# Fitting a nanobody to a helix-turn-helix regulator

The surface this nanobody covers is a patch of strands and loops flanked by helices. It belongs to a helix-turn-helix transcriptional regulator from Actinomycetes.

Target sequence: MIDGSCQTFVSDCQVRAAAELINHAWDPVVLSALRLGPTRRKELLMRIAGVSDKVLTQALQRLQARGLVVKVSSTDQASGRAGVVYQLSMLGESFANGPLAQLAQWAADNQDELVGPSATS

Starting nanobody: EVQLVESGGGLVQAGGSLRLSCVASGITVETAYLAWYRQPPGNERDWVATISPDFILYADSVKGRFTVSRDNAKNTLYLQMNSLEPEDTATYYCWDYQNRIWGQGTLVTVSS

Here is the predicted structure of the unmutated complex.
């Protein structure tokens, strides 16, 4: 049989499962951007500085597959036209507003120690 | 301080209608991102509808039966519920995305 560390340490397996939700660098950024409410794809692309169209598509697909993000039909209040927005699921809200927000806060609190050598001036 | 206070819940027969209110303070409903959620007895909270300055969204299960609106003068969000079904029985909550605030909820019971 296998080494058994994951089989015998449920908390270790749960840590790995949680970490895998943010394994791709843009996935937590997309989740964080959606904390502000449901968002059209074009607005999301503008809101996330530096993300390419292809990378955003891949992140949204992964996040939808994991049940953290859902696509919803929308009605534009000004024009009445139908469209599509992305929003956090209830699970996505729980993760984004809880542990992910805590990770972001920790990073902000420790920013100076995390900055590389080129940021000295 | 931001507060959201729901009201208008009650007992209604299937096929009936009910209008819920969410009175806001500490925010401006006209520019806010606000939502209705519901929690059926013994179940998780489910998303119902969202309104923002730009768009309105509905869950598939309520589309065509429920309408979200707001009265900016009263700083109030509304949920008009028509053609109610027993499956709509839940405590209904108003949610503010920016401030992460829930109201206390208002119970809707739909009898068959």
């Amino acid at each position: 049989m296998i080494d058994g560390s994951c089989q015998t340490f449920v908390s270790d397996c749960q840590v790995r499962a949680a970490a895998e939700l943010i394994n791709h660098a843009w996935d937590p950024v997309v989740l964080s951007a959606l904390r502000l409410g449901p968002t059209r794809r074009k607005e999301l692309l503008m809101r996330i500085a530096g993300v390419s169209d292809k990378v955003l598509t891949q992140a949204l697909q992964r996040l939808q597959a994991r049940g953290l993000v859902v696509k919803v039909s929308s009605t534009d209040q000004a024009s009445g036209r139908a469209g599509v927005v992305y929003q956090l699921s209830m699970l996505g809200e729980s993760f984004a507003n809880g542990p992910l927000a805590q990770l972001a806060q920790w990073a902000a609190d420790n920013q100076d120690e995390l900055v590389g050598p080129s940021a000295t001036s | 301080e931001v507060q959201l206070v729901e009201s208008g819940g009650g007992l209604v027969q299937a096929g009936g209608s009910l209008r819920l209110s969410c009175v806001a303070s500490g925010i401006t409903v006209e520019t806010a991102y606000l939502a209705w959620y519901r929690q059926p007895p013994g179940n998780e909270r489910d998303w119902v509808a969202t309104i923002s300055p730009d768009f309105i969204l509905y869950a598939d299960s309520v589309k065509g039966r429920f309408t979200v609106s707001r009265d900016n003068a009263k700083n109030t969000l509304y949920l008009q519920m028509n053609s109610l079904e027993p499956e709509d029985t839940a405590t209904y909550y108003c949610w503010d995305y920016q401030n992460r605030i829930w109201g206390q909820g208002t119970l809707v019971t739909v009898s068959s």

Residues are numbered sequentially along each chain, without an antibody numbering scheme. Every structure here comes from a model, and every binding effect is predicted from those structures rather than measured. Each step makes one or more replacements in the best design so far, called the current lead.

1. Briefly, what does I56V/Y58Q do to predicted binding? It improves it, and this variant becomes the current lead. In the binder's CDR2, Tyr58 only grazes target Val72, whereas Gln58 hydrogen-bonds to Gln77 and pairs backbones with Thr75. Val56 keeps isoleucine's contact with Gln77 and adds a backbone hydrogen bond. Better pairing along the target's strand may explain the gain, though the pose also shifts and neither replacement can be credited alone.

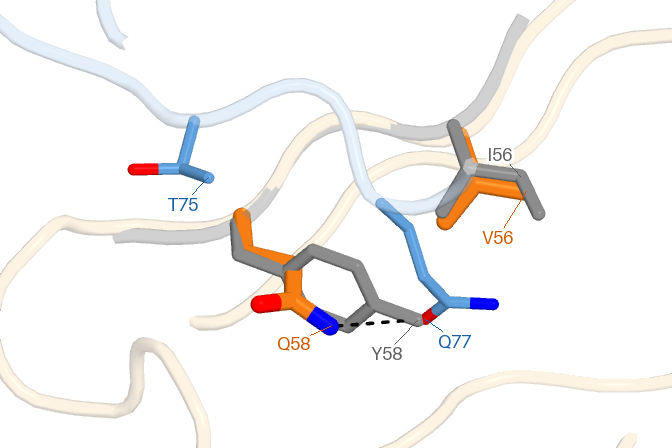
I56V/Y58Q beside target Thr75 and Gln77, with the old binder laid onto the new pose, old side chains gray, new ones orange and target residues blue. The close-ups each come from a single predicted structure, whose polar contacts are dashed; a bond that most other predictions lack is treated as absent in the text.

2. Any predicted binding penalty from Y33M/V56S? Yes, a large one. Tyr33 in CDR1 rests against target Leu36, while Met33 only brushes Leu36 and Pro38. Ser56 preserves valine's contacts with Gln77, but binder Phe55 and Leu57 lose touch with target Glu43 and Arg40, respectively. Looser packing in both loops may be responsible.

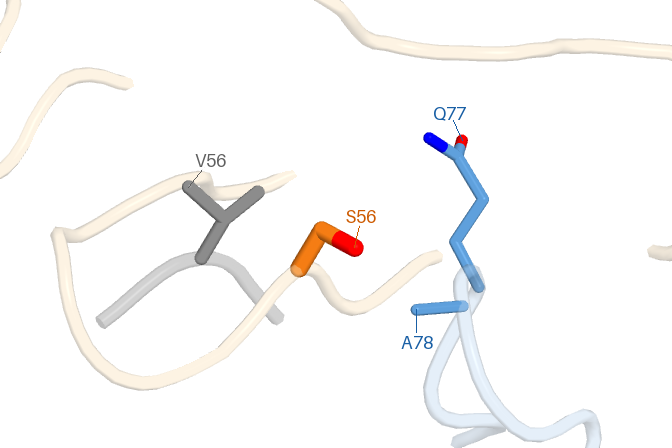
V56S near target Gln77 and Ala78.

3. Which better describes Y97L/R100S in the model, a stronger binder than the current lead or a weaker one? A much weaker one. In CDR3, Tyr97 covers the target loop of Leu36, Gly37 and Pro38, but leucine misses the proline. Ser100 makes no lasting contact, giving up arginine's salt bridge to target Glu93 and hydrogen bond to target Asn97. Either loss could matter.

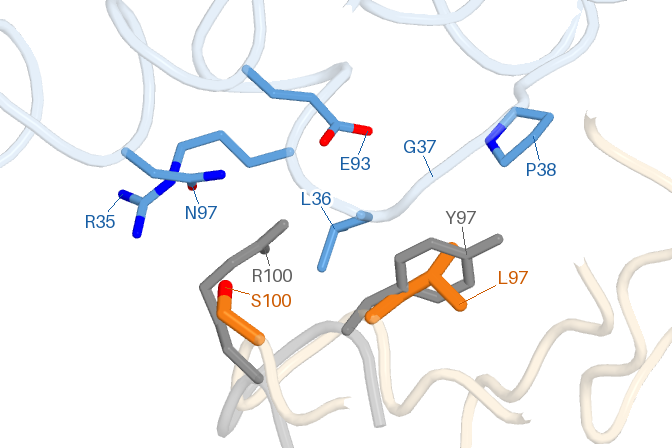
Y97L/R100S with target Arg35 through Pro38, Glu93 and Asn97.

4. Is Y33D/L57R predicted to make a better binder? No, a far worse one, and the model cannot place it reliably. In the current lead, Tyr33 meets target Leu36, and Leu57 lies against target Arg40, Asp76 and Val85. Introducing charges beside the nonpolar leucine and valine is plausibly costly, but the new contacts are unknown.

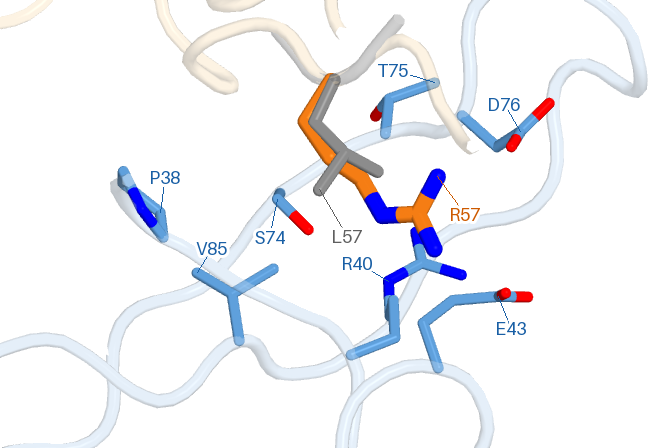
L57R laid onto the earlier design's pose, near target Arg40, Asp76 and Val85.

5. Is predicted binding gained or reduced with F55N/L57W? Reduced. Asn55 trades phenylalanine's contact with target Glu43 for a hydrogen bond to Asp76. Trp57 keeps Arg40 and Val85, leaves Asp76 and hydrogen-bonds to the backbone of Pro38. These contacts look reasonable and do not explain the decline.

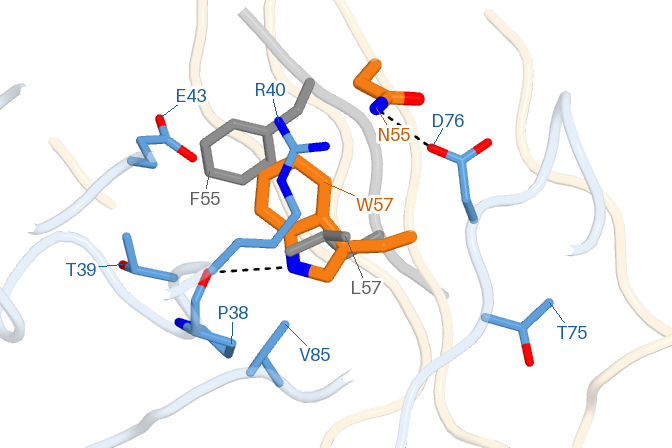
F55N/L57W among target Pro38, Arg40, Glu43, Asp76 and Val85.

6. Say we engineer Y97D/R100T into the binder: is the prediction gain, loss or no real change? A large loss, with no trustworthy pose. The tyrosine ring covering target Leu36 through Pro38 is gone, as is the arginine that reaches Glu93. A small, charged aspartate seems a poor cover for that nonpolar loop, though the two effects cannot be separated.

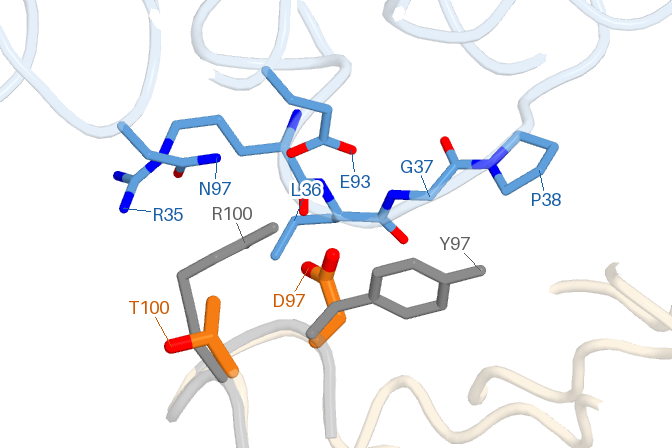
Y97D/R100T laid onto the earlier design's pose, with target Arg35 through Pro38, Glu93 and Asn97.

7. In short, how does L57M/Y97V affect predicted binding? It impairs it severely. Met57 retains target Arg40 and Asp76 and exchanges Val85 for Ser74 and Thr75. Val97 reaches only Leu36, losing Gly37 and Pro38, and binder Tyr33 also slips off Leu36. Poorer coverage of that loop is a likely contributor.

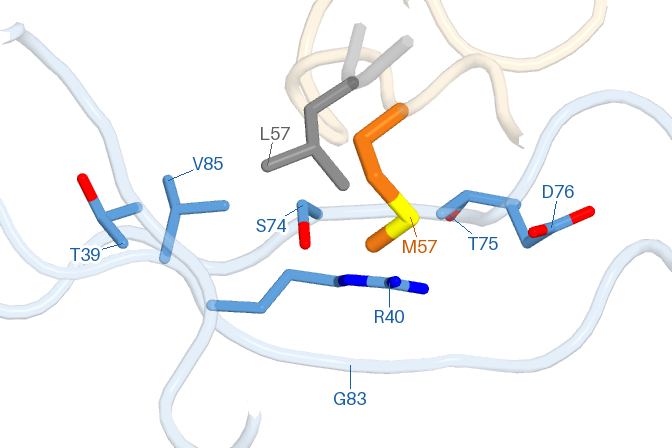
L57M near target Arg40, Ser74, Thr75, Asp76 and Val85.

8. Does T50Y carry a predicted binding penalty? None, and no real bonus either, so it is set aside. Thr50 in CDR2 touches only target Pro38, while tyrosine spans Leu36 through Pro38 and hydrogen-bonds to the Leu36 backbone. Losses elsewhere may offset this: binder Leu57 leaves target Arg40 and Val85, and binder Asp60 leaves Ser74.

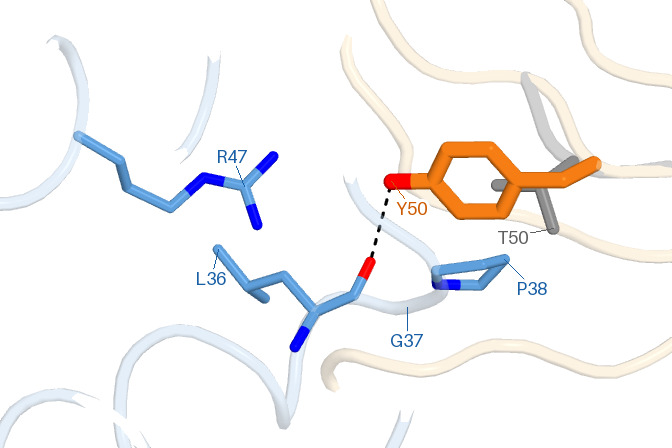
T50Y beside target Leu36, Gly37 and Pro38.

9. Is T50L/Y97H modelled as a stronger or a weaker binder than the current lead? A weaker one. Leu50 makes only glancing contact with target Pro38, which threonine sits against. His97 gains a hydrogen bond to the Leu36 backbone but loses Pro38, and the salt bridge from binder Arg100 to target Glu93 disappears. The new bond apparently cannot make up for these losses.

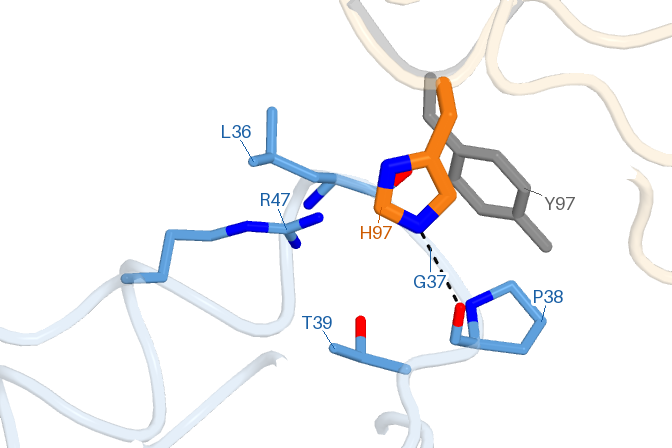
Y97H near target Leu36, Gly37 and Pro38, with the old binder laid onto the new pose.

10. Is F55R/W95H expected to make a better binder? Yes, and it becomes the current lead. Where Phe55 simply leans on target Glu43, Arg55 forms salt bridges with Glu43 and Asp76, despite the like charge of nearby Arg40. Neither tryptophan nor histidine at CDR3 position 95 holds a steady contact here. Charge pairing is the visible explanation, but His95 could help indirectly.

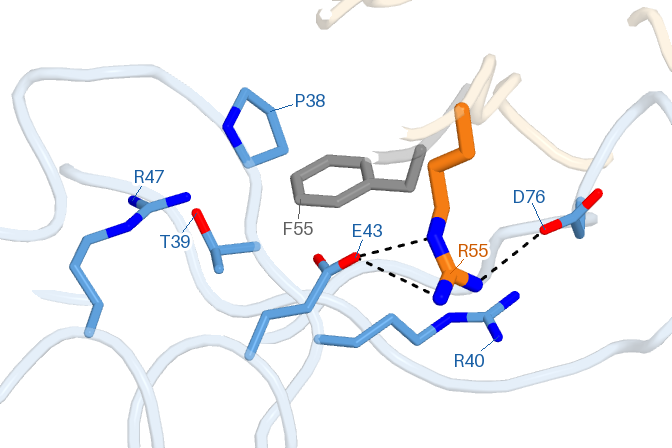
F55R among target Arg40, Glu43 and Asp76.

11. With T50Y on this lead, is predicted binding gained or reduced? Gained, and the replacement is carried forward. Thr50 now only skims target Pro38, whereas Tyr50 covers Gly37 and Pro38 and hydrogen-bonds to the Leu36 backbone. In the framework, Arg45 reaches target Met90, Trp47 trades Val85 for Gln87, and Asp60 pairs backbones with Ser73. Binder Arg55 loses its bridge to Asp76, and Leu57 leaves Arg40. Set beside step 8, this suggests the tyrosine's value depends on the residues around it.

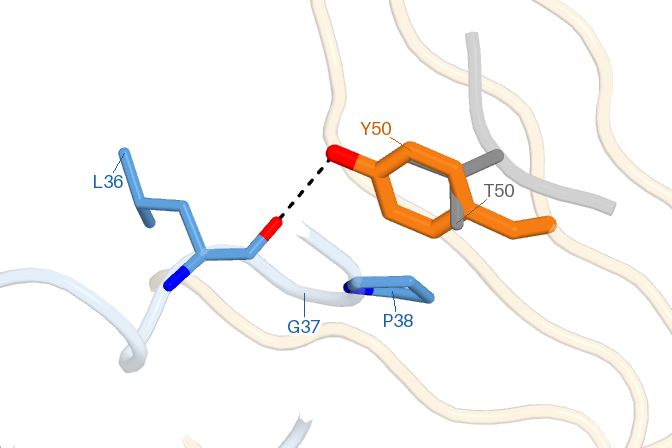
T50Y against target Leu36, Gly37 and Pro38.

12. Suppose we introduce Q98R: gain, loss or no real change in predicted binding? No real change, so Gln98 stays. This CDR3 glutamine rests against target Leu36, and arginine hardly reaches it. That contact seems to contribute little.

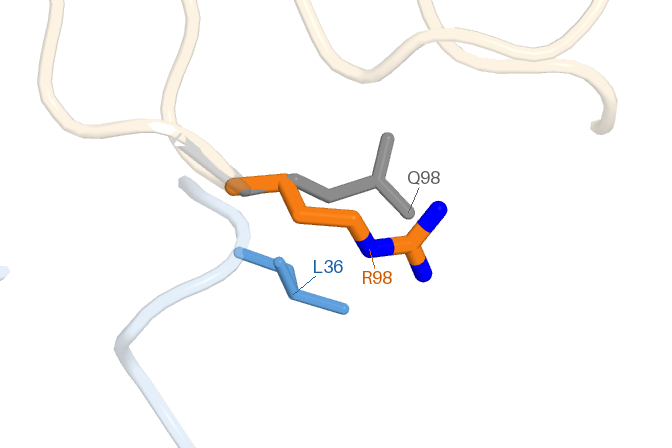
Q98R near target Leu36.

13. Briefly, what is the predicted effect of Y33F/Y97W on binding? It impairs it greatly. Phe33 keeps tyrosine's contact with target Leu36. Trp97 still covers Leu36 through Pro38 and extends to Leu88 and Glu93. The contacts do not account for the drop, a reminder that touching more of the target need not mean fitting it better.

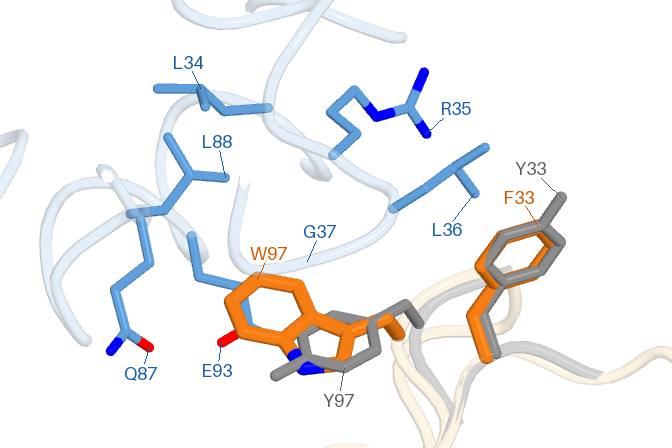
Y33F/Y97W with target Leu36, Gly37, Leu88 and Glu93.

14. Any predicted penalty from R100G? None to speak of, and no bonus, so Arg100 stays. In this lead, the arginine lies along target Asn97 and hydrogen-bonds to its backbone, but also sits near the positive Arg35. Glycine gives up nearly all contact, perhaps shedding attraction and repulsion in equal measure. This points toward position 97 as the trouble in steps 3 and 6, although Arg100 has a salt bridge to lose in that earlier lead.

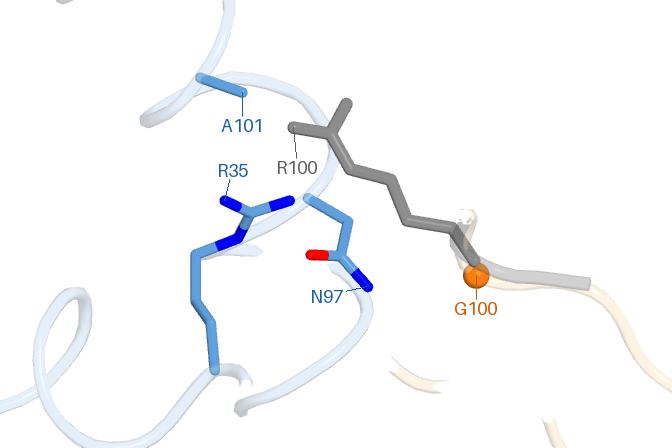
R100G near target Arg35 and Asn97.

15. Which describes Y97I in the model, stronger or weaker than the current lead? Much weaker, and here the position is tested alone. Isoleucine keeps target Leu36 and Gly37 but loses Pro38. Binder Tyr33 also loses its contact with Leu36, Tyr50 its hydrogen bond to that residue, and Arg45 its contact with Met90. Tyr97 therefore seems to help seat other binder residues, in a way that a branched nonpolar side chain does not.

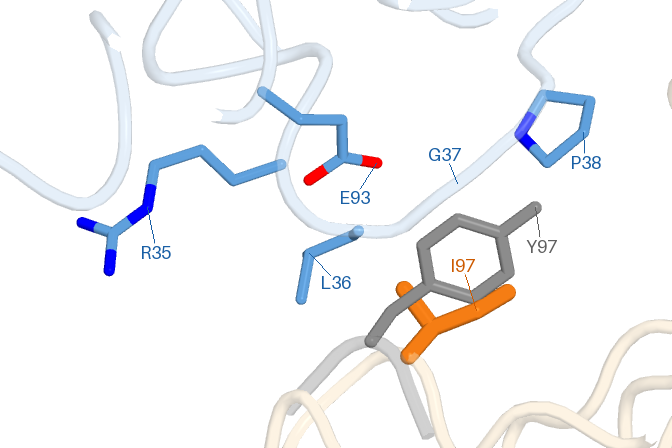
Y97I beside target Leu36, Gly37 and Pro38.

16. Does Q58Y/Y97I make a better binder in the prediction? No, a far worse one, whose position on the target is uncertain. It removes both the glutamine that hydrogen-bonds to target Gln77 and the tyrosine over Leu36 through Pro38. Y97I is already damaging alone, so this says little about restoring Tyr58.

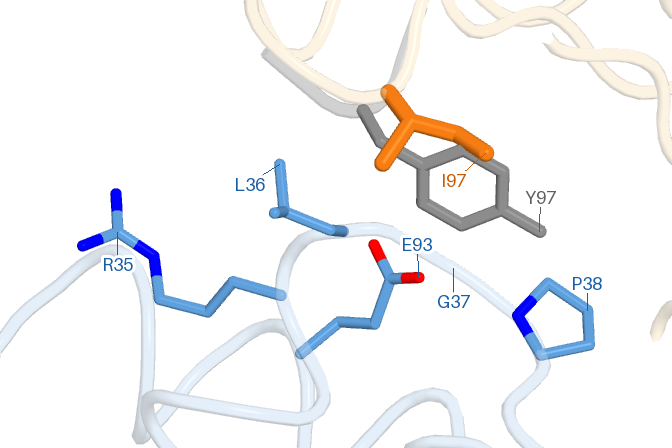
Y97I with target Arg35 through Pro38 and Glu93.

17. Is computed binding gained or reduced with Y50W/Y97W? Sharply reduced. Both tryptophans preserve the tyrosines' contacts with the target loop, including the hydrogen bond from position 50, and Trp97 adds Glu93. However, binder Arg45, Trp47 and Asp60 lose their links to target Met90, Gln87 and Ser73, respectively. The bulkier rings may disturb how the framework sits.

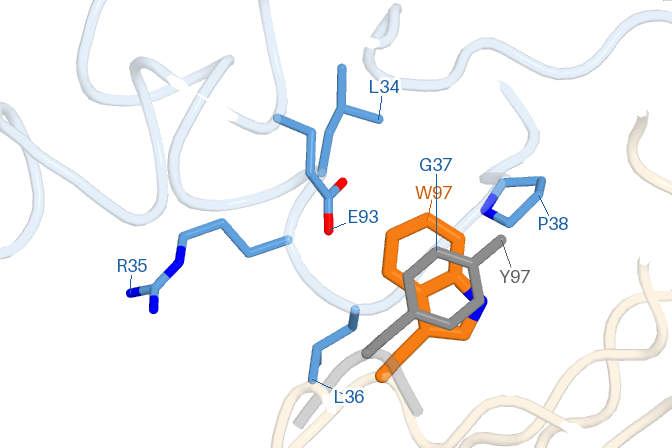
Y97W near target Leu36, Gly37, Pro38 and Glu93.

The best design overall comes from step 11. It carries T50Y/F55R/I56V/Y58Q/W95H and is predicted to bind far better than the starting nanobody, with a confidently modelled interface.

Final sequence: EVQLVESGGGLVQAGGSLRLSCVASGITVETAYLAWYRQPPGNERDWVAYISPDRVLQADSVKGRFTVSRDNAKNTLYLQMNSLEPEDTATYYCHDYQNRIWGQGTLVTVSS

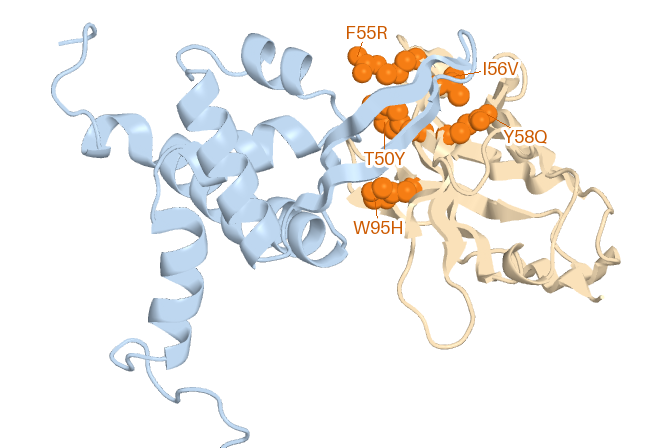
The final complex, with the target pale blue, the binder pale orange and side chains that differ from the start as orange spheres.

So what does this target want? Above all, the predictions favor tyrosines over its Leu36, Gly37 and Pro38 loop. Binder Tyr97 has the strongest case, since every variant replacing it fares worse, including those with tryptophan. Tyr50 adds coverage and a hydrogen bond to the target backbone, helping once Arg55 and His95 are present. Tyr33 is worth keeping against Leu36, though it is never replaced alone.

Along the target's Ser73 to Gln77 stretch, the predictions favor backbone pairing through binder Val56, Gln58 and Asp60, with the polar glutamine also bonding to Gln77. They favor a positive Arg55 facing target Glu43 together with His95, which hydrogen-bonds to Glu93 in the final model. Framework Trp47 lies across target Pro38, Val72, Ser74 and Gln87, while Arg45 and Trp102 meet Met90. Leu57 is the safest choice beside target Asp76, although its alternatives all come with a second replacement.

Binder positions 98 and 100 look more forgiving. The changes to avoid, on these predictions, are shrinking or enlarging Tyr97, putting charges at 33 and 57 together, and adding local contacts at the expense of the wider fit.